Antibody Fv variants against an aminopeptidase

Target aminopeptidase: MRKDKKQVIGDEIGDAQIKLFLDFEPVDATSPSLHKLIKAYRGLRIDDFERFLTFFVEAGLDLDGKDEHGNDFVALIKDQRNAADYIELIEKARG

Starting Fv, with heavy (HC) and light (LC) chains each numbered sequentially: VH: QVQLVQSGAEVKKPGASVKVSCKASGYSSGLNFMNWVRQAPGQGLEWMGEIILVSGATYYDEKFQGRVTMTRDTSISTAYMELSRLRSDDTAVYYCAREILDGNDDDEYWGQGTTVTVSS VL: DIQMTQSPSFLSASVGDRVTITCRASNIISYFLAWYQQKPEKAPKRLIYKASNLESGVPSRFSGSGSGTEFTLTISSLQPEDFATYYCQQDLGPPLTFGQGTKLEIK

A model of the two together, with the target as the first chain:
Amino acid sequence: MRKDKKQVIGDEIGDAQIKLFLDFEPVDATSPSLHKLIKAYRGLRIDDFERFLTFFVEAGLDLDGKDEHGNDFVALIKDQRNAADYIELIEKARG
Amino acid sequence: QVQLVQSGAEVKKPGASVKVSCKASGYSSGLNFMNWVRQAPGQGLEWMGEIILVSGATYYDEKFQGRVTMTRDTSISTAYMELSRLRSDDTAVYYCAREILDGNDDDEYWGQGTTVTVSS
Amino acid sequence: DIQMTQSPSFLSASVGDRVTITCRASNIISYFLAWYQQKPEKAPKRLIYKASNLESGVPSRFSGSGSGTEFTLTISSLQPEDFATYYCQQDLGPPLTFGQGTKLEIK
């Protein structure tokens, strides 16, 4: 886990608050699923992101969503300092 | 509809701490991120960190690690940014900026800024 | 961290000119880019989100384009109120870095 993700351990947020991340929509992208994943990555600590992925899958959204250049969630975040645990979670969810 | 009002200007000596408040007025039901951005005189915008208001979870820019603390008090709709071990190059205007996620909207509101002057 | 590089840092132009400001990311950020306008002694104002979407109330002479690593803000016919400093910001992930800014002045 990256140090910047561990500076303050926040309170657990409710399911309704996590589900708001399902509502972000890209205007120009062909995959709303990718947009939702990136916004959730930005806004949720690792435990809440794991719960988000559960709701994401239950909603039938695409864990492998790509932008117009073929970049998926992992491709976009892989070089960021706090990404490793999030990548592990999405790869686990992908099966 | 949402207004952010920040605490007043501060003059501090090197080595001190400053705590800036950012109070929201107006209602919001969405998920809220509070960002803190500073701007030194004549310089560009510098993102410092964010706090997710419902949980208190934070992310800080590496250059402020160990000196910055972002908190909130949900009972009075107020977020705080505290910067410790101040140096003269921390002299800047400090802004709070609130991003509200509510349905398909991504609304953003800025506070008026708080001038912090660090002088010997 | 993702570095955002704007060019030019300074631009002098006349009312009615077409102005273009460029922003380059050090890593692929897809469309996760916003453009801000800031006037002296004021907080920044977001003009463009998701690389190309105009904020409500922003004049149609402003437009954003690009994806991946290269982005452009265009003002099609410069007005007196457009003289300001402009910043790009990536919002793919923390830290949400800004470009260094472009100061647009009247010629």
């Amino acid at each position: 886990m990256r140090k910047d993700k561990k500076q303050v351990i926040g309170d657990e947020i409710g399911d309704a608050q996590i589900k708001l991340f399902l509502d972000f929509e890209p205007v120009d992208a062909t995959s709303p699923s990718l947009h939702k994943l990136i916004k959730a990555y930005r806004g949720l600590r690792i435990d809440d992101f794991e719960r988000f992925l559960t709701f994401f899958v239950e909603a039938g959204l695409d864990l492998d969503g790509k932008d117009e250049h073929g970049n998926d969630f992992v491709a976009l975040i892989k070089d960021q300092r706090n990404a490793a645990d999030y990548i592990e979670l999405i790869e686990k969810a992908r099966g | 509809q949402v207004q952010l009002v920040q605490s007043g200007a501060e003059v501090k000596k090197p080595g001190a701490s400053v705590k800036v408040s950012c109070k929201a007025s107006g209602y919001s039901s969405g998920l809220n991120f509070m960002n803190w951005v500073r701007q030194a005189p004549g310089q560009g915008l510098e993102w410092m960190g964010e706090i997710i208001l419902v949980s208190g979870a934070t992310y800080y820019d590496e250059k402020f690690q160990g000196r910055v603390t972002m908190t909130r008090d949900t009972s009075i709709s107020t977020a705080y940014m505290e910067l410790s071990r101040l140096r003269s190059d921390d002299t800047a205007v400090y802004y709070c900026a609130r991003e509200i996620l509510d349905g398909n909207d991504d609304d953003e509101y800025w506070g008026q800024g708080t001038t912090v002057t660090v002088s010997s | 961290d993702i570095q955002m590089t704007q060019s030019p840092s300074f631009l002098s132009a006349s009312v009615g000119d077409r102005v273009t400001i460029t922003c380059r990311a050090s890593n692929i950020i897809s469309y996760f880019l916003a453009w801000y306008q800031q006037k002296p002694e004021k907080a920044p104002k977001r003009l463009i989100y998701k690389a190309s979407n105009l904020e409500s109330g922003v004049p149609s002479r402003f437009s954003g384009s690009g994806s991946g690593t290269e982005f452009t803000l265009t003002i099609s016919s410069l007005q007196p109120e457009d003289f300001a400093t402009y910043y790009c910001q990536q919002d793919l992930g923390p830290p949400l870095t800004f470009g260094q800014g472009t100061k647009l002045e009247i010629k």

Every structure and outcome below was predicted by computer, and nothing was measured in a laboratory.

1. LC L96Y came out far behind the starting design, the first reference, in the prediction. LC Leu96, in CDR-L3, had only grazed target Arg42, and with tyrosine there the complex could not be modelled with confidence. The larger ring may have been hard to fit beside that arginine, but there were no reliable new contacts to confirm this.

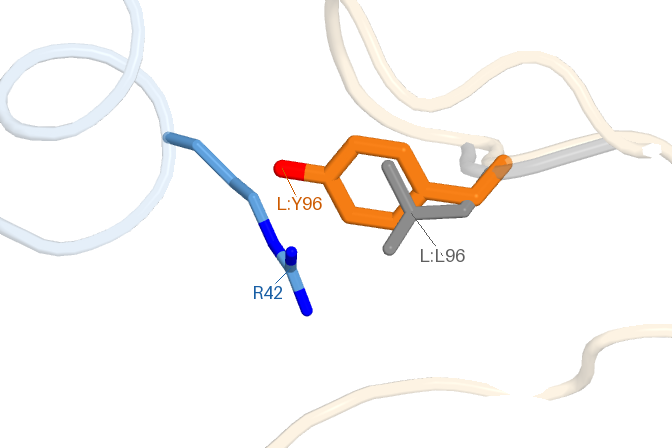
LC L96Y overlaid on the reference pose near target Arg42, with the old side chain in gray, the new one in orange and the target in blue. Each close-up shows one of several predicted models, with close polar atoms joined by dashes; the discussion ignores those that don't recur across predictions.

2. HC A57E finished about level with the reference. In CDR-H2, Ala57 had brushed target Val8 and Gly10, whereas glutamate lay against target Arg45 and hydrogen-bonded to its backbone. Elsewhere, HC Glu62 stopped packing against target Arg81 and LC Ser67 lost its hydrogen bond to target Glu68, so gains and losses may have cancelled. Alanine stayed.

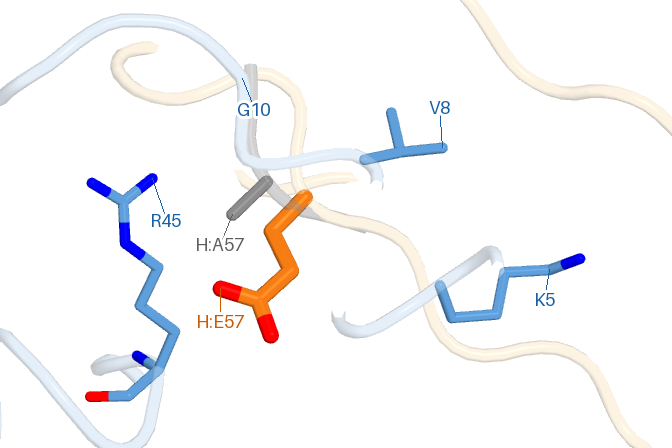
HC A57E with target Lys5, Val8, Gly10 and Arg45.

3. With HC L101F, the variant came out far ahead in the prediction and became the reference. Leu101, in CDR-H3, had rested on target Phe24 alone, while phenylalanine also reached target Phe21, Lys39 and Arg42. Lysine and arginine have long hydrocarbon stems, so together with the two rings they can offer a largely nonpolar surface, and covering more of it probably helped. Other contacts shifted too: HC Leu31 gained target Ile13, for example, while HC Arg72 lost its salt bridge to target Asp11.

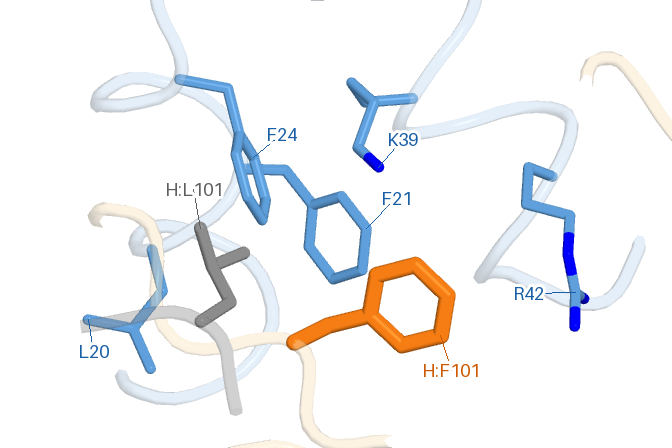
HC L101F with target Leu20, Phe21, Phe24, Lys39 and Arg42.

4. HC A57D made essentially no difference to the prediction and was not kept. Aspartate settled against target Arg45, which alanine had scarcely reached in this reference, and HC Gly30 gained a backbone hydrogen bond to target Gln17. No salt bridge formed with the arginine, a reminder that placing opposite charges near each other does not ensure that they pair.

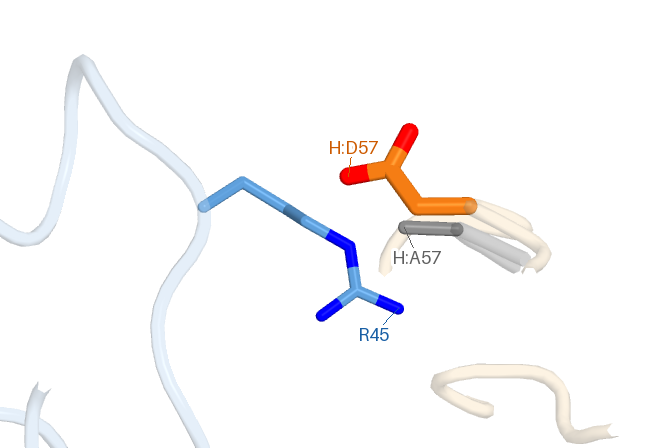
HC A57D beside target Arg45.

5. The combination HC I52L/HC A57D/LC Y31F came out ahead, and all three replacements passed into the reference. In CDR-H2, Ile52 had contacted target Ile13 and Arg45, whereas leucine met target Phe21. HC Asp57 now went well beyond alanine's faint contact, forming a salt bridge with target Arg45, a hydrogen bond to the backbone of target Gly10 and a contact with target Lys6, although it sat near the like charge of target Asp48. In CDR-L1, Phe31 still leaned on target His35 but gave up the tyrosine's hydrogen bond to it, along with contacts to target Pro26, Val27, Asp28 and Thr30. Meanwhile HC Leu31 traded target Ile13 for Leu20 and Phe24, and HC Phe101 drew away from target Phe21 and Arg42. No single replacement could be credited, and the aspartate alone had been neutral.

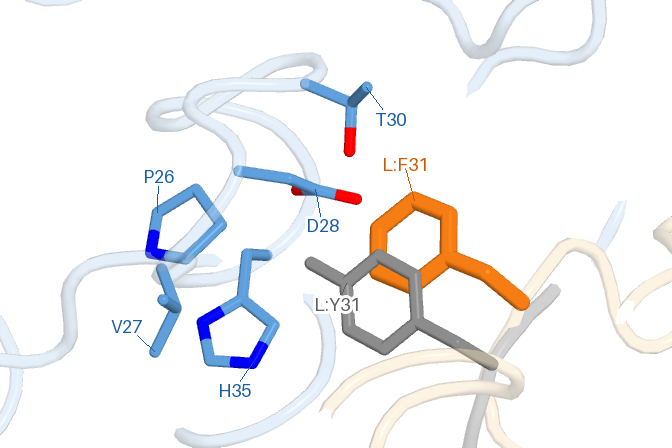
LC Y31F with target Pro26, Val27, Asp28, Thr30 and His35.

6. HC V54D/HC S55T/LC I28S fell far behind the new reference. In CDR-H2, Val54 had lain against target Ile13 and Gln17, while aspartate offered only a hydrogen bond to the glutamine. HC Thr55 touched target Ile13 but lacked serine's backbone hydrogen bond with target Asp11. In CDR-L1, Ser28 hardly reached target Asn71 and Leu76, which isoleucine had covered. The whole pose also shifted, and this variant alone could not show which loss mattered.

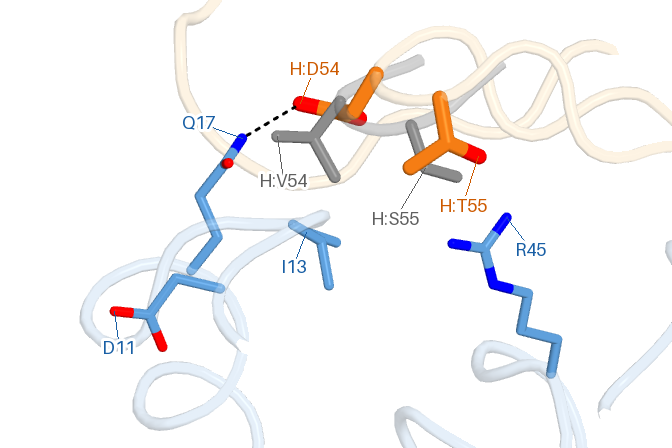
HC V54D/HC S55T with target Asp11, Ile13, Gln17 and Arg45.

7. The prediction placed HC F33Y/LC D91G/LC P94I far behind. Phe33, in CDR-H1, had spanned target Phe21, Arg42 and Gly43, but tyrosine kept only the glycine, adding a hydrogen bond to its backbone. In CDR-L3, replacing Asp91 with glycine removed a salt bridge to target Lys39, while Ile94 met target Arg42 as proline had. The lost aromatic packing and the lost charge pair were both plausible causes, though neither was isolated.

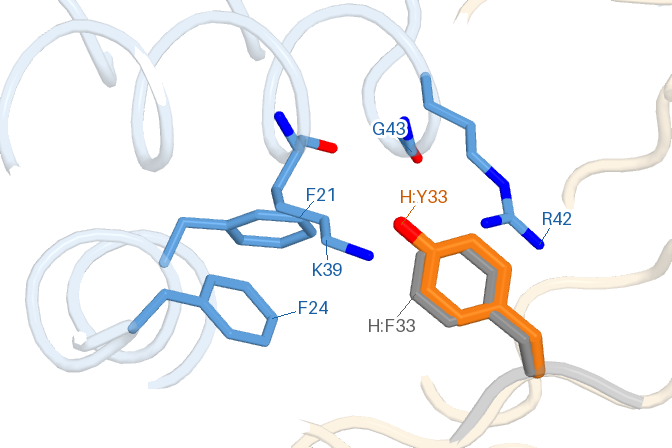
HC F33Y with target Phe21, Phe24, Lys39, Arg42 and Gly43.

8. HC D106S came out about even with the reference, which was retained. Neither aspartate nor serine at this CDR-H3 position made a lasting contact with the target, which probably explained why the charge was dispensable. A new contact between HC Tyr59 and target Gln7 brought no evident advantage.

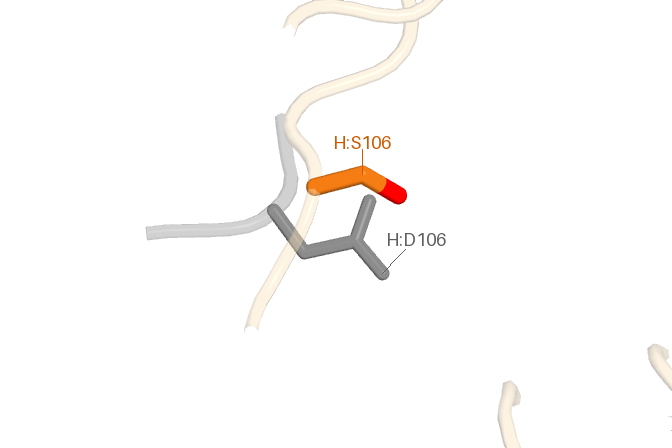
HC D106S, with no target residue near enough to be drawn.

9. HC G56H left the design far behind in the prediction. Gly56, in CDR-H2, had only skimmed target Val8 and Gly10. Histidine pressed against target Asp11, and the neighbouring HC Ser55 lost its backbone hydrogen bond to that residue, while HC Asp57 lost touch with target Lys6. Glycine permits tight turns and close approaches between backbones, so a bulky side chain probably disturbed the way this loop met the target.

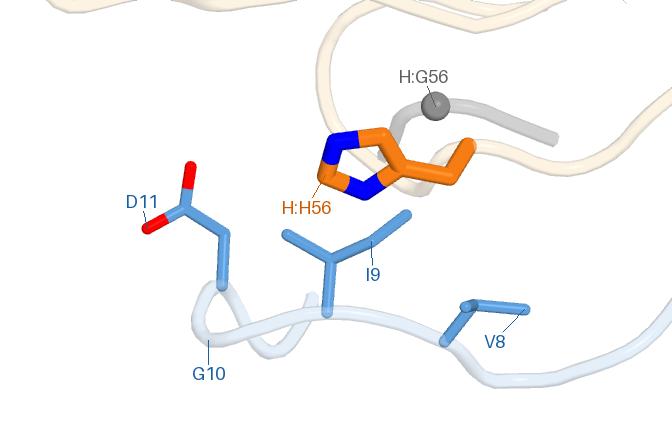
HC G56H with target Val8, Ile9, Gly10 and Asp11.

10. For LC N53R, the predicted outcome was roughly a tie, and asparagine was kept. Both side chains at this CDR-L2 position rested against target Val27. Arginine formed no salt bridge, even with target Asp28 nearby, so its extra length and charge apparently went unused.

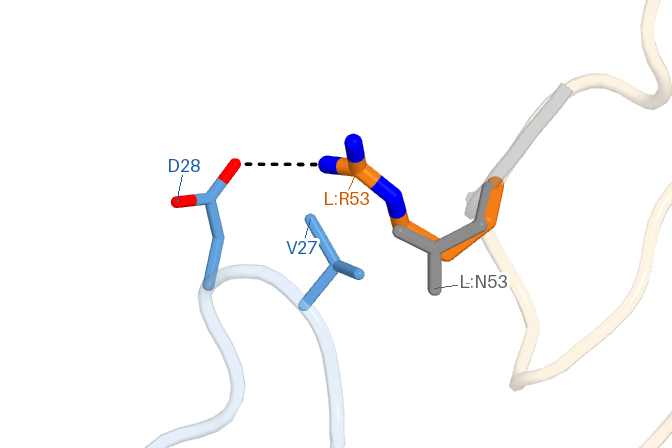
LC N53R with target Val27 and Asp28.

11. On its own, HC S55T came out far behind. As in variant 6, threonine contacted target Ile13, and the backbone-to-backbone hydrogen bond with target Asp11 disappeared. HC Asp57 also lost its hold on target Lys6 and the Gly10 backbone. Threonine adds only a methyl group, but it branches right beside the main chain, and that may have pushed CDR-H2 out of register with the target loop.

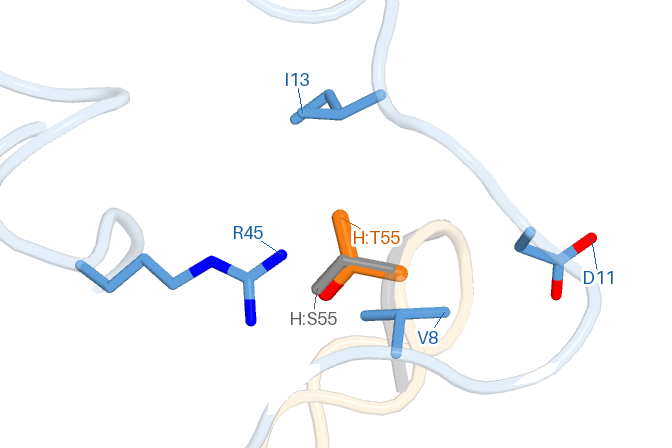
HC S55T with target Val8, Asp11, Ile13 and Arg45.

12. LC F32L trailed the reference by a wide margin. Phe32, in CDR-L1, had covered both target His35 and Ile38, on one face of a helix, whereas leucine reached only the isoleucine. Farther away, HC Thr58 lost a backbone hydrogen bond with target Gln7. Being hydrophobic was apparently not enough here, and the broad, flat ring seemed necessary to span both helix residues.

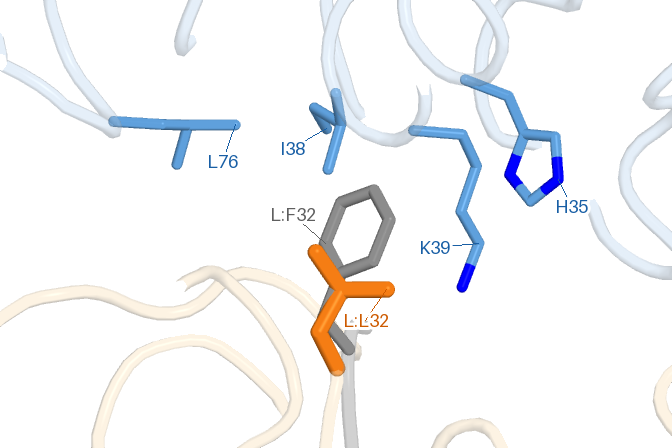
LC F32L with target His35, Ile38, Lys39 and Leu76.

13. HC D57W ended far behind in the prediction. Tryptophan lay against target Arg45 but gave up the aspartate's salt bridge to it, the hydrogen bond to the target Gly10 backbone and the contact with target Lys6. Removing the like charge near target Asp48 did not compensate. Since alanine, glutamate and aspartate had fared alike in earlier references, the bulk of the ring may have mattered as much as the missing charge.

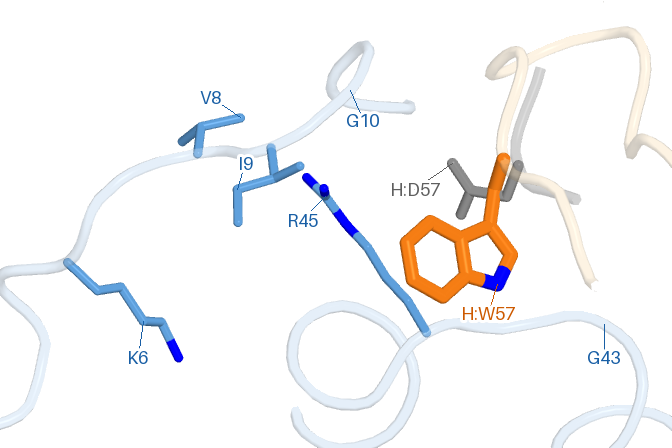
HC D57W with target Lys6, Val8, Ile9, Gly10, Gly43 and Arg45.

14. Taken alone, LC I28S came out far behind as well. Isoleucine's packing against target Asn71 and Leu76 dwindled to a faint touch, probably because serine was too short and polar to cover that patch. A new hydrogen bond from LC Asn27 to target Asp79 did not make up for it. Two of the replacements in variant 6 were therefore each enough to cause a large setback.

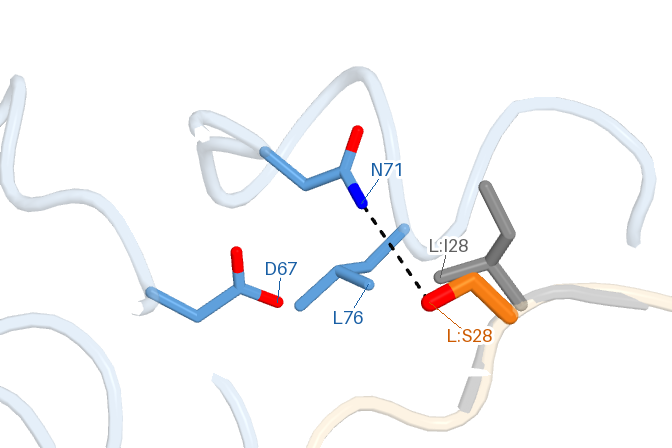
LC I28S with target Asp67, Asn71 and Leu76.

15. HC D57H/HC T58I/HC Y59S, three consecutive replacements in CDR-H2, came out behind the reference. Histidine exchanged the aspartate's polar bonds for packing against target Gly43, Leu44 and Arg45. HC Ile58 merely brushed target Ile9, where threonine had made backbone hydrogen bonds with target Gln7 and Val8. HC Ser59 lost the tyrosine's contact with target Lys5 and its hydrogen bond to target Arg81. Every position surrendered a polar interaction, so the blame could not be assigned to one.

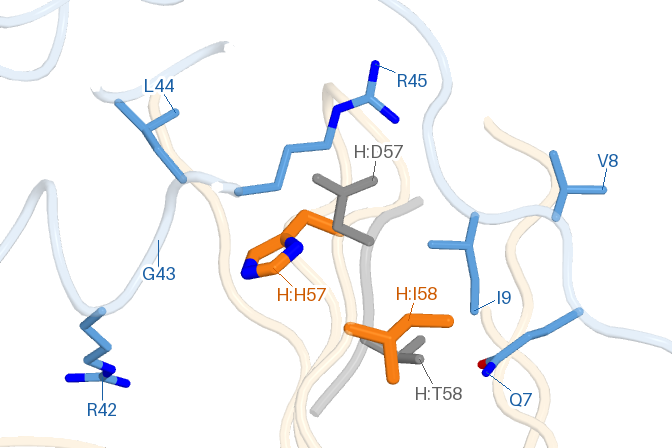
HC D57H/HC T58I with target Gln7 to Ile9 and Arg42 to Arg45.

16. The variant carrying HC V54D/HC F101S/HC D102E landed far behind. HC Asp54 again hydrogen-bonded to target Gln17 without valine's packing against target Ile13. In CDR-H3, Ser101 still touched target Phe24 and added a hydrogen bond to target Lys39, while Glu102 just reached that phenylalanine, where aspartate had made no lasting contact. Target Lys39 also switched its salt bridge from LC Asp91 to HC Glu99. Making two hydrophobic positions polar was a likely cause, but the effects could not be separated.

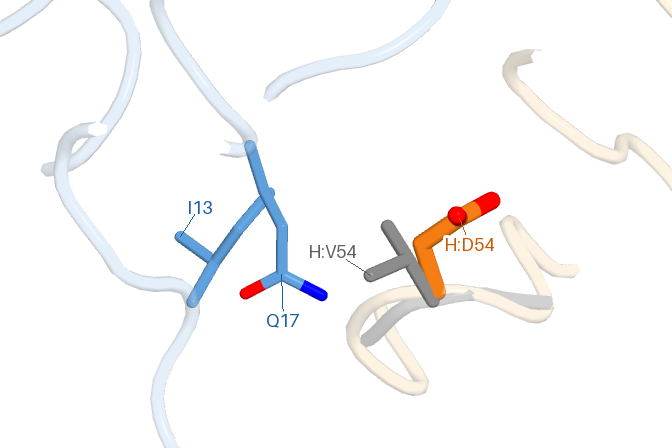
HC V54D with target Ile13 and Gln17.

17. HC F101I came out ahead in the prediction and was carried forward. In the reference from variant 5, HC Phe101 contacted only target Phe24, whereas isoleucine reached target Lys39 too. HC Gly103 gained a backbone hydrogen bond with target Glu25, and HC Ser55 took over from HC Val54 against target Ile13, although LC Asn53 lost target Val27. Because leucine is the same size as isoleucine and had trailed phenylalanine, shape and surroundings probably mattered more than bulk. Both favorable replacements at this position added packing against the target lysine.

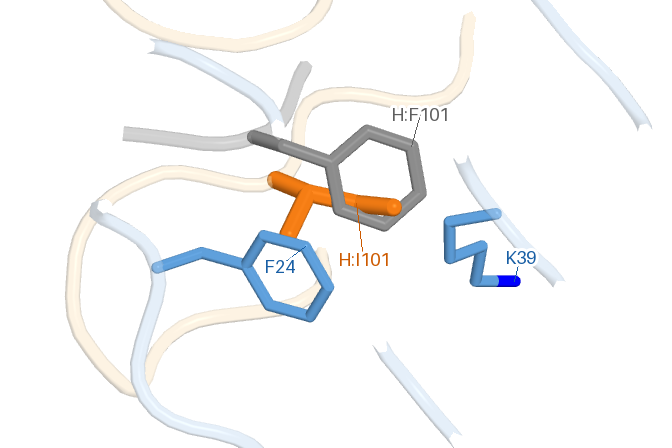
HC F101I with target Phe24 and Lys39.

Variant 17 was the best design overall. It carried HC I52L/HC A57D/HC L101I/LC Y31F relative to the start and came out far ahead of it, with a confidently predicted interface.

Final sequence: VH: QVQLVQSGAEVKKPGASVKVSCKASGYSSGLNFMNWVRQAPGQGLEWMGEILLVSGDTYYDEKFQGRVTMTRDTSISTAYMELSRLRSDDTAVYYCAREIIDGNDDDEYWGQGTTVTVSS VL: DIQMTQSPSFLSASVGDRVTITCRASNIISFFLAWYQQKPEKAPKRLIYKASNLESGVPSRFSGSGSGTEFTLTISSLQPEDFATYYCQQDLGPPLTFGQGTKLEIK

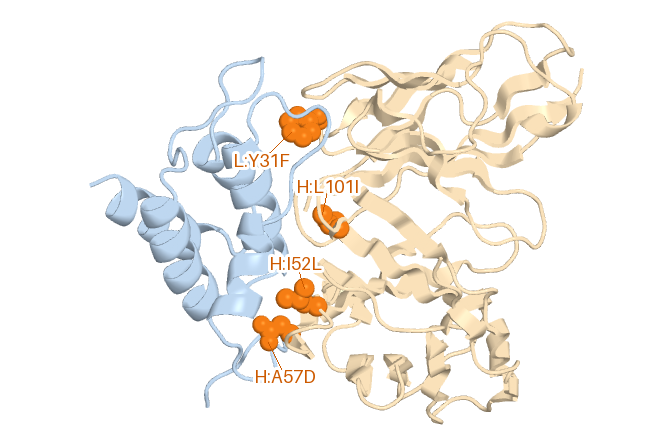
The whole final complex, with the target in pale blue, the binder in pale orange and the side chains that differ from the start as orange spheres.

For this target, the predictions favored nonpolar side chains fitted closely to the helices and adjoining loops. HC Leu31, Phe33, Leu52 and Ile101 covered the surface around target Phe21, Phe24 and Lys39, with HC position 101 doing best when it packed against both of the last two. The light chain was better served by an aromatic ring at position 32, across target His35 and Ile38, and by isoleucine at position 28, near target Leu76. Acidic residues surrounded this packing: HC Glu50 and Glu99 paired with target Arg42, HC Asp57 with target Arg45, LC Asp91 with target Lys39, and HC Glu62 and LC Asp1 with target Arg81, although most of these pairs were never tested singly. In CDR-H2, the predictions favored small residues, Ser55 and Gly56, that preserved the backbone hydrogen bond with target Asp11.

The predictions disfavored branching at HC position 55, bulky rings at HC positions 56 and 57 or LC position 96, and smaller side chains at LC positions 28 and 32. Aspartate at HC position 54 and serine at HC position 101 appeared only in combinations that fell far behind, so the case against them was less certain. Charge changes that neither made nor broke a salt bridge, as at HC position 106 and LC position 53, left predicted binding about where it had been.